Student: The target is a C2 domain-containing protein from Didymodactylos carnosus, possibly just one domain of it: MFCLEKCKQERKTHSIIYTMGRLTVEVLEGRHLKNEDIGGEDDAYVELWLLDDQKDKQRTKVVNNSNNPKWKETLVFDLGGKKYDYLQVAVYDKDPVGQDHIGSAKVDLKNVYGSGESIEWITLAPGAGGTAINGLIHLKMKYEN

The starting minibinder is: NEKEEEARKAADMVSPAIEALRKILDEKEKARKAGEEEAAKFTAEEIQILASLISQAMNYIDRYDLTKAQETIDKLIERVQALQQ

In silico complex, binder last:
């Protein structure tokens, strides 16, 4: 009895919060990540954000020594009733003394808002305005209103 | 299963194209630093097309549309080979 009433109350509370919109991003894997280091492959992790000031930035764990890492890690963004145009992606190689940028992308969220979910391979560029191919990232995205 | 193995083999056909393209980009950057700017301009447009073909091929593979994946991979390989000449 107590558990059922508490579960109903929690479901009602989560429903209210849920109507503000949520973007769930599963970072599945990378392939062909660029690696210039001798003696090893990348120790790669992924950063994701929606805001231009990056205050909402989240990151995956590091997958050591692979240019084809498999993160299979889910990151969740509360949208606060807004629909951002792009998910911003940056992939880094973590070195003993810091990190090096591998590649970046801006992922158009139009299809995810329209269909509710999307699974995509996305090419990574070296940075702003770059059109090189520094690897691919595999994302599964879900939008819940 | 058999579809997953065919999809994996298709994805592995993209690898040589990416490797060849990276070599082209390295040589292009060397030429740009040596003052050969016209080549950099042309290659930037072609690289955008190639990046799109790579993502399209991988997305067709995800959906197990291996006919369209192969057609897209063939276009990718042809364009990379044209850049190597």
């Amino acid at each position: 009895m107590f558990c059922l009433e508490k579960c109903k109350q929690e479901r009602k509370t989560h429903s209210i919060i849920y109507t503000m919109g949520r973007l769930t991003v599963e970072v599945l894997e990378g392939r062909h990540l660029k690696n210039e280091d001798i003696g090893g492959e990348d120790d790669a992790y992924v950063e994701l954000w929606l805001l231009d000031d990056q205050k909402d930035k989240q990151r995956t764990k590091v997958v050591n020594n692979s240019n084809n890492p498999k993160w299979k890690e889910t990151l969740v963004f509360d949208l606060g009733g807004k629909k951002y145009d792009y998910l911003q992606v940056a992939v880094y190689d973590k070195d003993p003394v810091g990190q090096d940028h591998i590649g970046s992308a801006k992922v158009d969220l139009k299809n995810v808002y329209g269909s509710g979910e999307s699974i995509e391979w996305i090419t990574l560029a070296p940075g702003a305005g770059g059109t090189a191919i520094n690897g691919l990232i595999h994302l599964k995205m879900k939008y819940e209103n | 299963n058999e579809k997953e193995e065919e999809a994996r083999k298709a994805a592995d056909m993209v690898s040589p194209a990416i490797e060849a393209l990276r070599k082209i980009l390295d040589e292009k950057e060397k030429a740009r630093k040596a003052g050969e700017e016209e080549a950099a301009k042309f290659t930037a447009e072609e690289i955008q097309i190639l990046a799109s073909l790579i993502s399209q091929a991988m997305n067709y593979i995800d959906r197990y549309d291996l006919t369209k994946a192969q057609e897209t991979i063939d276009k990718l390989i042809e364009r990379v080979q044209a850049l190597q000449q």

Tutor: All the structures and outcomes we discuss come from computer predictions, not from measurements.

Student: What does Lys30→Ala do to the binder?

Tutor: It is expected to make little difference. Neither side chain keeps up any contact with the target from this spot on helix 1. The starting design remains the incumbent, our best so far.

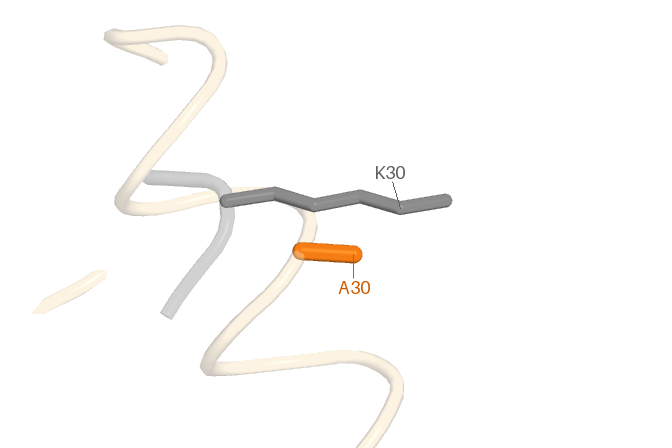
Lys30→Ala, with no target residue near enough to draw; close-ups show old side chains in gray, new ones in orange and target residues in blue. Dashes in these pictures mark polar contacts in a single prediction; the text follows the consensus of the predictions, so the two can differ.

Student: How about Ile18→Ala/Ala51→Ser/Ile61→Val?

Tutor: That variant is expected to be a much weaker binder, and it has no reliable predicted pose. In the incumbent, Ile18 rests against target His32, and Ala51, on helix 3, against target Thr123 and Ile133. Shrinking one and making the other polar may spoil the fit. Binder Ile61 has no lasting target contact to lose.

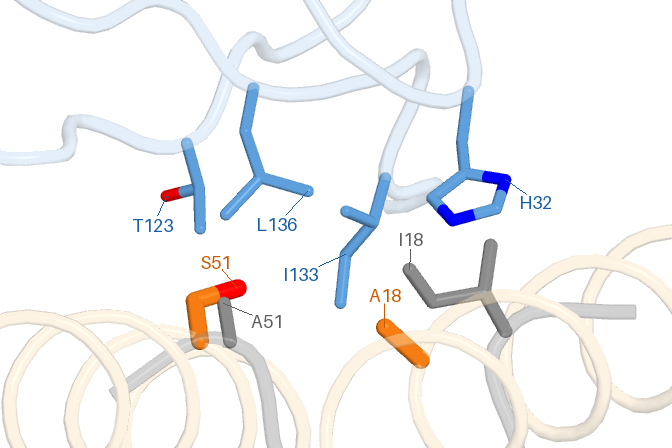
Ala51→Ser and Ile18→Ala, with target His32, Thr123, Ile133 and Leu136.

Student: And Asp12→Glu/Arg22→Tyr/Leu25→Ile?

Tutor: These are expected to hurt badly. Position 12 loses its salt bridge to target Arg31, though binder Glu19 forms one instead. Arg22 hydrogen-bonds to the backbone of target His32 and Ile133; tyrosine leans on those residues and bonds to the Gly135 backbone. Position 25 gives up target Ala132 and only grazes Ile133. Binder Ser15, Ile18 and Leu21 also lose their contacts, suggesting that helix 1 is unseated.

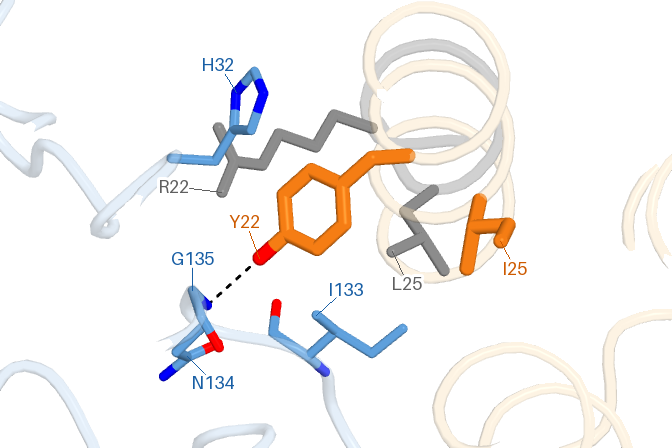
Arg22→Tyr and Leu25→Ile, with the old binder laid onto the new pose, beside target His32, Ile133, Asn134 and Gly135.

Student: What about Ser15→Pro/Arg22→Met/Ile47→Leu?

Tutor: Expect a far weaker binder. Proline removes Ser15's hydrogen bond to target His32 and may distort the helix. Met22 touches His32 but cannot replace arginine's bonds to the target backbone. Leu47 keeps the contact with target Thr131. Binder Ser55 gains a bond to the backbone of target Trp121, but Ile18, Leu21 and Leu25 all come away from the target.

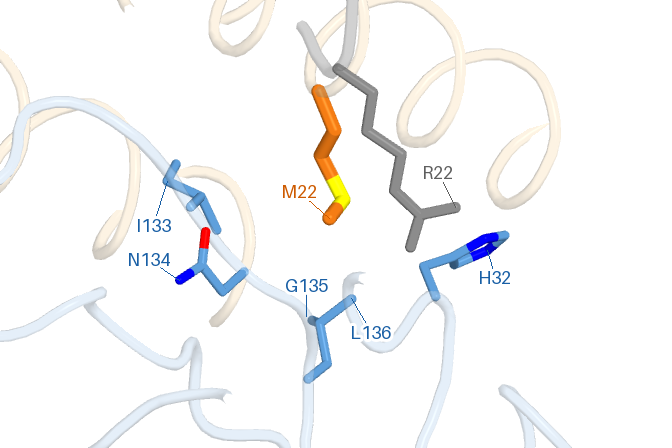
Arg22→Met, with the old binder laid onto the new pose, beside target His32, Ile133, Asn134, Gly135 and Leu136.

Student: How does Ala11→Leu/Ile18→Asn/Ala44→Val fare?

Tutor: It is expected to hurt greatly, and its placement is uncertain. The binder's two alanines only brush target Arg31 and Thr131, respectively. I suspect polar asparagine is a poor substitute for Ile18 against target His32, but the larger side chains at 11 and 44 could also matter.

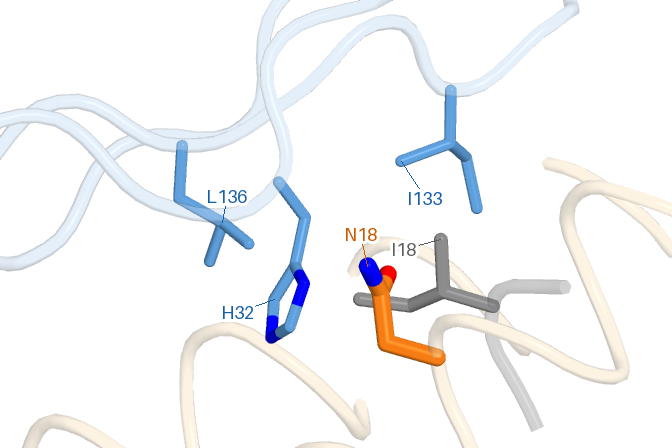
Ile18→Asn, with target His32, Ile133 and Leu136.

Student: What happens with Ile54→Arg alone?

Tutor: The binder is expected to be much weaker, with no dependable pose. Ile54 nestles among target Thr123, Ile133 and Leu136. That largely nonpolar patch probably cannot accommodate a long, charged side chain.

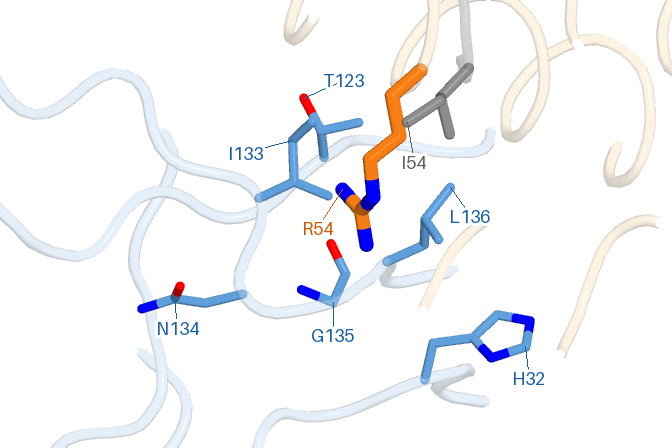
Ile54→Arg, laid onto the earlier design's pose, with target His32, Thr123, Ile133, Asn134, Gly135 and Leu136.

Student: And Ala11→Val/Ile54→Leu/Asn59→Ser?

Tutor: A large loss is expected. Val11 makes fuller contact with target Arg31, but Leu54 retains only target Leu136, losing Thr123 and Ile133. The shorter Ser59 loses asparagine's hydrogen bond to the backbone of target Trp121. Shape may matter at 54, beyond being nonpolar, though the mutations' effects cannot be separated.

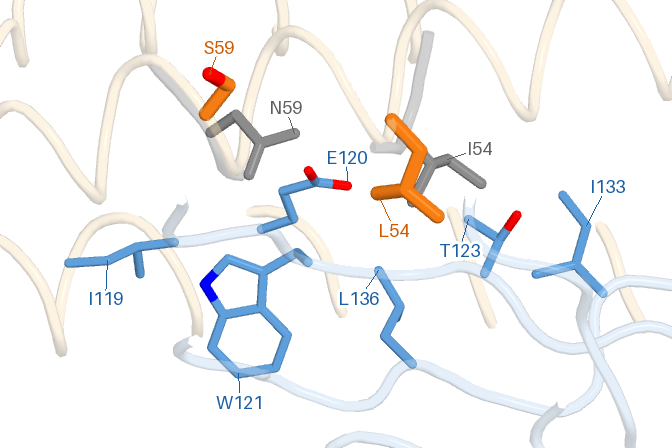
Ile54→Leu and Asn59→Ser, with target Ile119, Glu120, Trp121, Thr123, Ile133 and Leu136.

Student: What of Asp12→Glu/Leu21→Lys/Ala51→Tyr?

Tutor: They are expected to hurt severely, leaving the pose unresolved. Lysine brings a charge to where Leu21 meets nonpolar target Ile133, and tyrosine may be too big for Ala51's place against target Thr123 and Ile133. Lengthening Asp12 could also disturb its pairing with target Arg31.

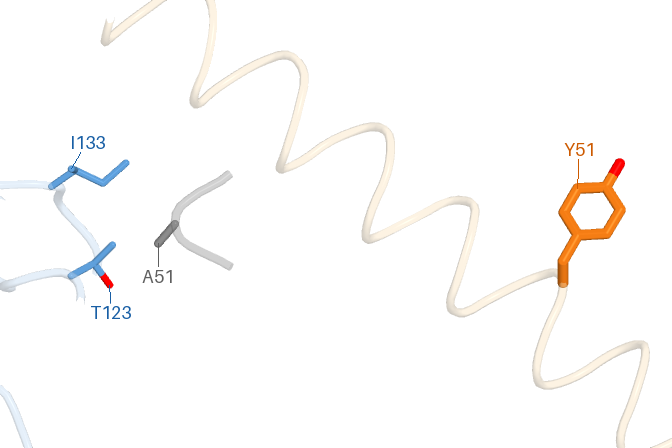
Ala51→Tyr, laid onto the earlier design's pose, with target Thr123 and Ile133.

Student: How about Ile18→Tyr/Arg22→Met/Asn59→Met?

Tutor: This is expected to be a far weaker binder, without a trustworthy pose. The methionine side chains cannot reproduce the bonds that Arg22 and Asn59 make to the target backbone, and Tyr18 may crowd target His32.

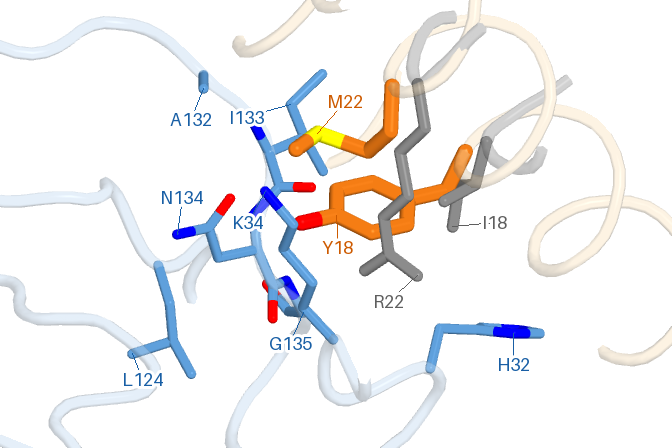
Arg22→Met and Ile18→Tyr, laid onto the earlier design's pose, with target His32, Lys34, Leu124 and Ala132 through Gly135.

Student: And Leu25→Ile/Gln48→Leu/Asn59→Ile?

Tutor: That combination is expected to hurt a great deal. Position 25 still meets target Ala132, and 48 has no persistent contact either way. Ile59 lies against target Trp121 but forfeits the backbone hydrogen bond, while binder Ile54 slips off target Thr123 and Ile133. That bond may help hold helix 3 in position.

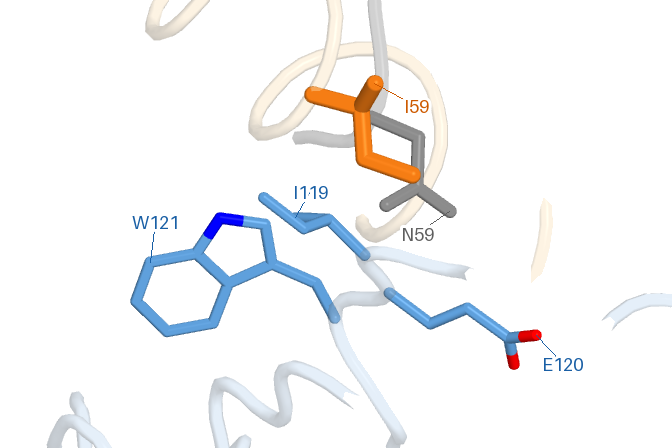
Asn59→Ile, with target Ile119, Glu120 and Trp121.

Student: What does Asp62→Val do?

Tutor: It is expected to weaken binding sharply, and no convincing pose emerges. Asp62 hydrogen-bonds to target Trp121 and His138, which valine's side chain cannot do. As this is the only mutation, the aspartate looks like an important polar anchor.

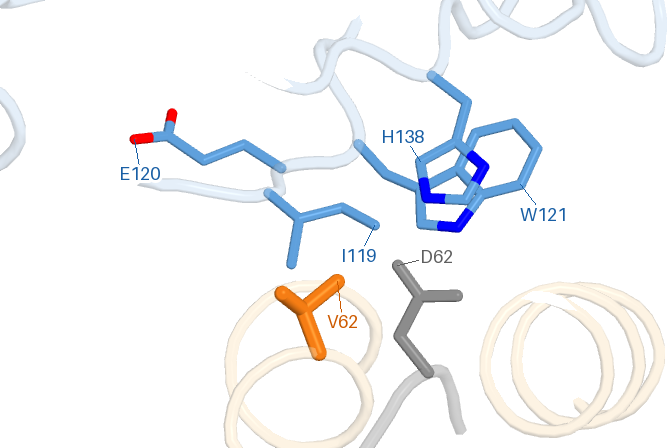
Asp62→Val, with target Ile119, Glu120, Trp121 and His138.

Student: What about Ile18→His/Arg22→Ile/Ala51→Gln?

Tutor: A much weaker binder is expected, with its position in doubt. Isoleucine cannot make Arg22's bonds to the target backbone. His18 puts a polar ring against target His32, and Gln51 adds polar bulk beside target Thr123 and Ile133. Any of these could be responsible.

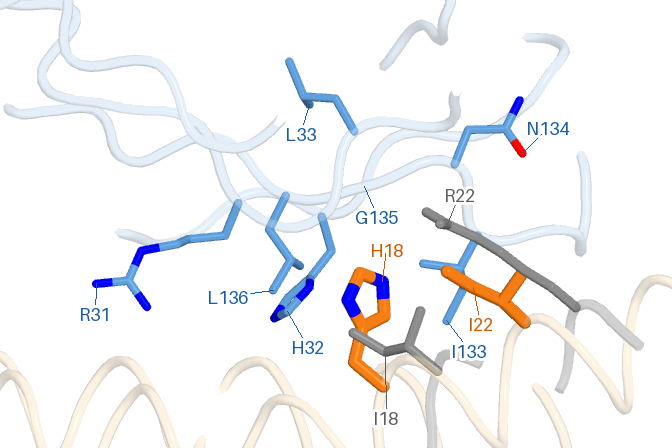
Arg22→Ile and Ile18→His, with target Arg31 through Leu33 and Ile133 through Leu136.

Student: And Arg22→Gln by itself?

Tutor: It is expected to help. Glutamine keeps the hydrogen bonds to the backbone of target His32 and Ile133, and binder Glu19 now settles against His32. A shorter, neutral side chain may make those bonds more comfortably near the target's positively charged Lys34. This variant becomes the incumbent.

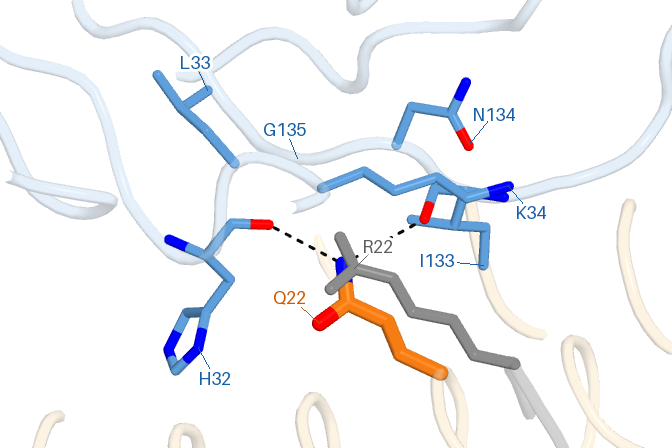
Arg22→Gln, with target His32, Leu33, Lys34, Ile133, Asn134 and Gly135.

Student: How does Leu21→Trp compare with that?

Tutor: It is expected to be a much weaker binder. Tryptophan still contacts target Ile133, and binder Ser55 and Asp62 even pick up hydrogen bonds to target Trp121 relative to the incumbent. The contacts don't explain the loss, though the large ring may fit awkwardly.

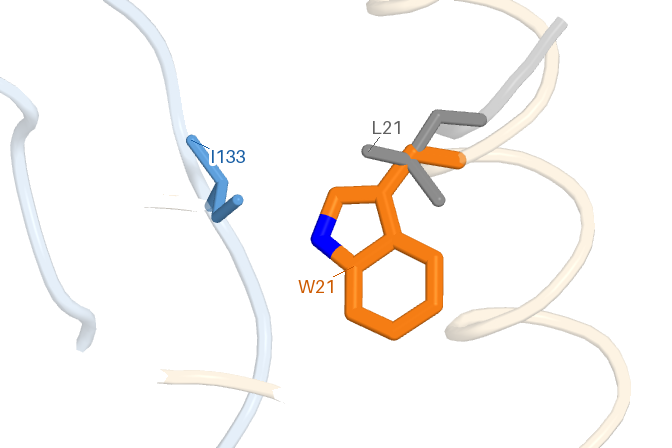
Leu21→Trp, with target Ile133.

Student: What about Ser15→Asp/Ile18→Val/Arg63→Trp?

Tutor: Together they are expected to make a stronger binder. Asp15 keeps serine's hydrogen bond to target His32, sits snugly against it and adds a salt bridge to target Arg31. Val18 preserves the nonpolar contact with His32, while position 63 only skims target Ile119, as before. The salt bridge is a plausible cause, but no variant isolates it. All three mutations join Gln22 in the incumbent.

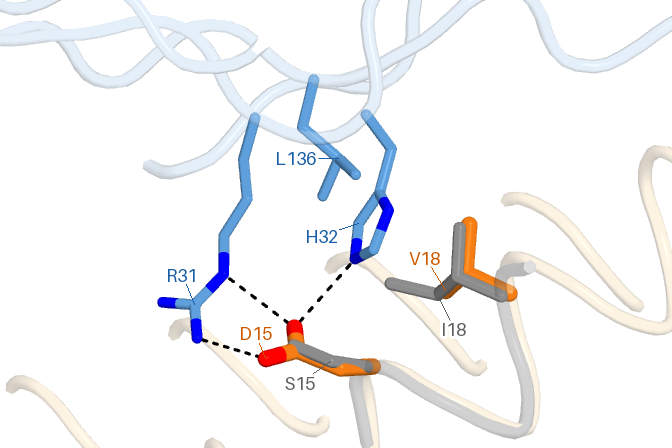
Ser15→Asp and Ile18→Val, with target Arg31, His32 and Leu136.

Student: And Gln22→Ser/Ile47→Met/Ile54→Met?

Tutor: They are expected to hurt considerably, and the pose cannot be trusted. Serine is probably too short for Gln22's bonds to the target backbone. Flexible methionines may fit less well than Ile47, which now covers target Thr131, Ala132 and Ile133, and Ile54, which meets target Thr123, Ile133 and Leu136.

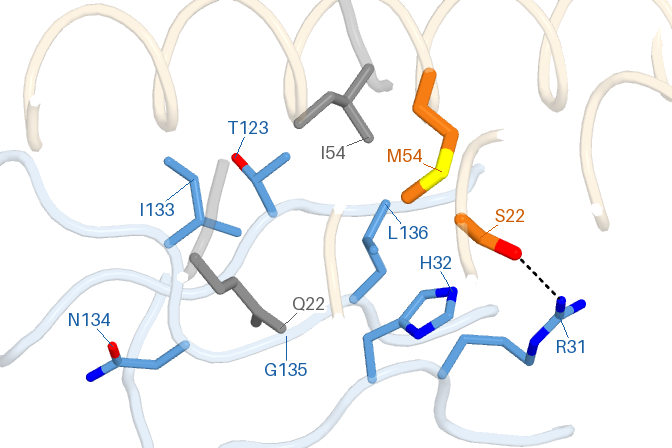
Ile54→Met and Gln22→Ser, with target Arg31, His32, Thr123 and Ile133 through Leu136.

Student: What happens with Val18→Glu/Leu21→Met/Leu25→Met?

Tutor: Binding is expected to be far weaker, with no settled pose. Glutamate puts a charge where Val18 meets target His32. Both leucines contact target Ile133, with Leu25 also reaching Ala132, and methionines may cover that loop less closely.

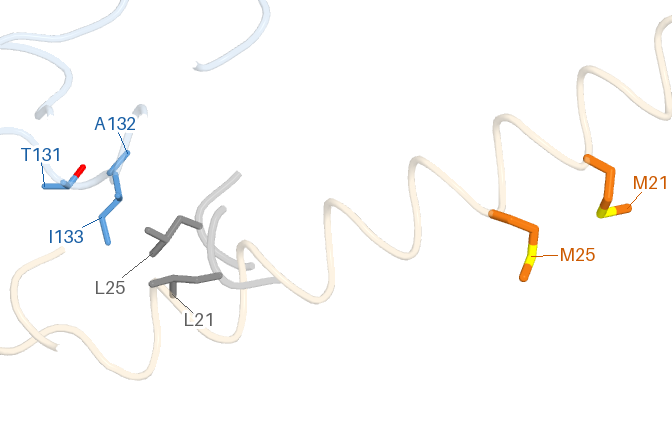
Leu25→Met and Leu21→Met, laid onto the earlier design's pose, with target Thr131, Ala132 and Ile133.

Student: How about Glu19→Thr/Leu21→Ala/Ala51→Glu?

Tutor: That is expected to hurt heavily, and the binder cannot be placed reliably. Thr19 may fall short of target His32, which Glu19 touches. Ala21 probably leaves a gap at target Ile133, while Glu51 brings bulk and charge against that same residue and Thr123.

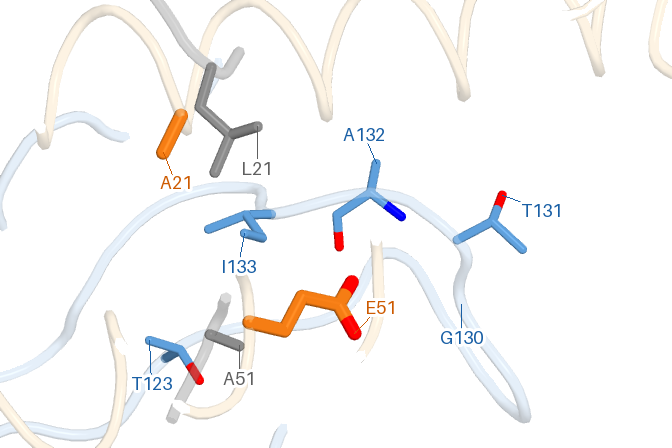
Ala51→Glu and Leu21→Ala, laid onto the earlier design's pose, with target Thr123 and Gly130 through Ile133.

Student: And Ala11→Gln/Ile47→Val/Trp63→Arg?

Tutor: This variant is expected to be a stronger binder and becomes the incumbent. Position 11 still just grazes target Arg31, Val47 keeps the contacts with target Thr131, Ala132 and Ile133, and the restored Arg63 has no sustained contact. Binder Met58 trades target Arg31 for Leu136, Asn59 rests against target Trp121, and Ile54 loses target Thr123. Helix 3 may be resettling, but the contacts give no clear cause.

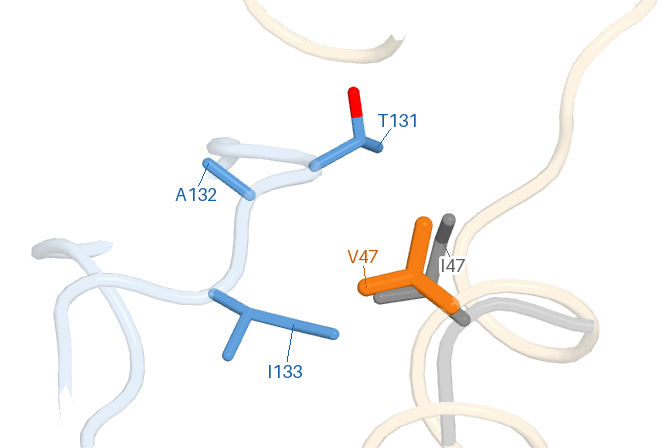
Ile47→Val, with target Thr131, Ala132 and Ile133.

Student: Which design is best overall?

Tutor: That one, carrying Ala11→Gln/Ser15→Asp/Ile18→Val/Arg22→Gln/Ile47→Val. It is expected to be a much stronger binder than the start, and its interface is predicted with confidence: NEKEEEARKAQDMVDPAVEALQKILDEKEKARKAGEEEAAKFTAEEVQILASLISQAMNYIDRYDLTKAQETIDKLIERVQALQQ

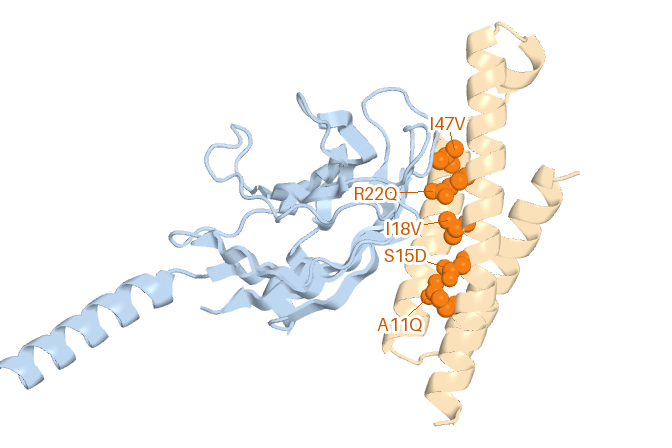
The whole final complex, with the target pale blue, the binder pale orange and side chains that differ from the start as orange spheres.

Student: So what does this target want from a binder?

Tutor: The predictions favor a close nonpolar fit around target Ile133 and its neighbors. Binder Leu21 and Leu25 supply it from helix 1, and Val47, the small Ala51 and Ile54 from helix 3. Met58 extends it to target Trp121 and Leu136, while a compact, branched Val18 sits against target His32, alongside Glu19.

Around that patch, they favor well-placed polar groups: binder Asp15 for target Arg31 and His32, Asp26 for a salt bridge to target Lys34, and Asp62 for target His138. Binder Gln22 bonds to the target backbone at His32 and Ile133, and Asn59 does so at Trp121.

The clearest things to avoid, each seen alone, are arginine at binder position 54, tryptophan at 21 and valine at 62. Less certainly, since these came in combinations, the predictions disfavor enlarging Ala51, putting polar or bulky residues at 18, and giving up the backbone hydrogen bonds made from 22 and 59.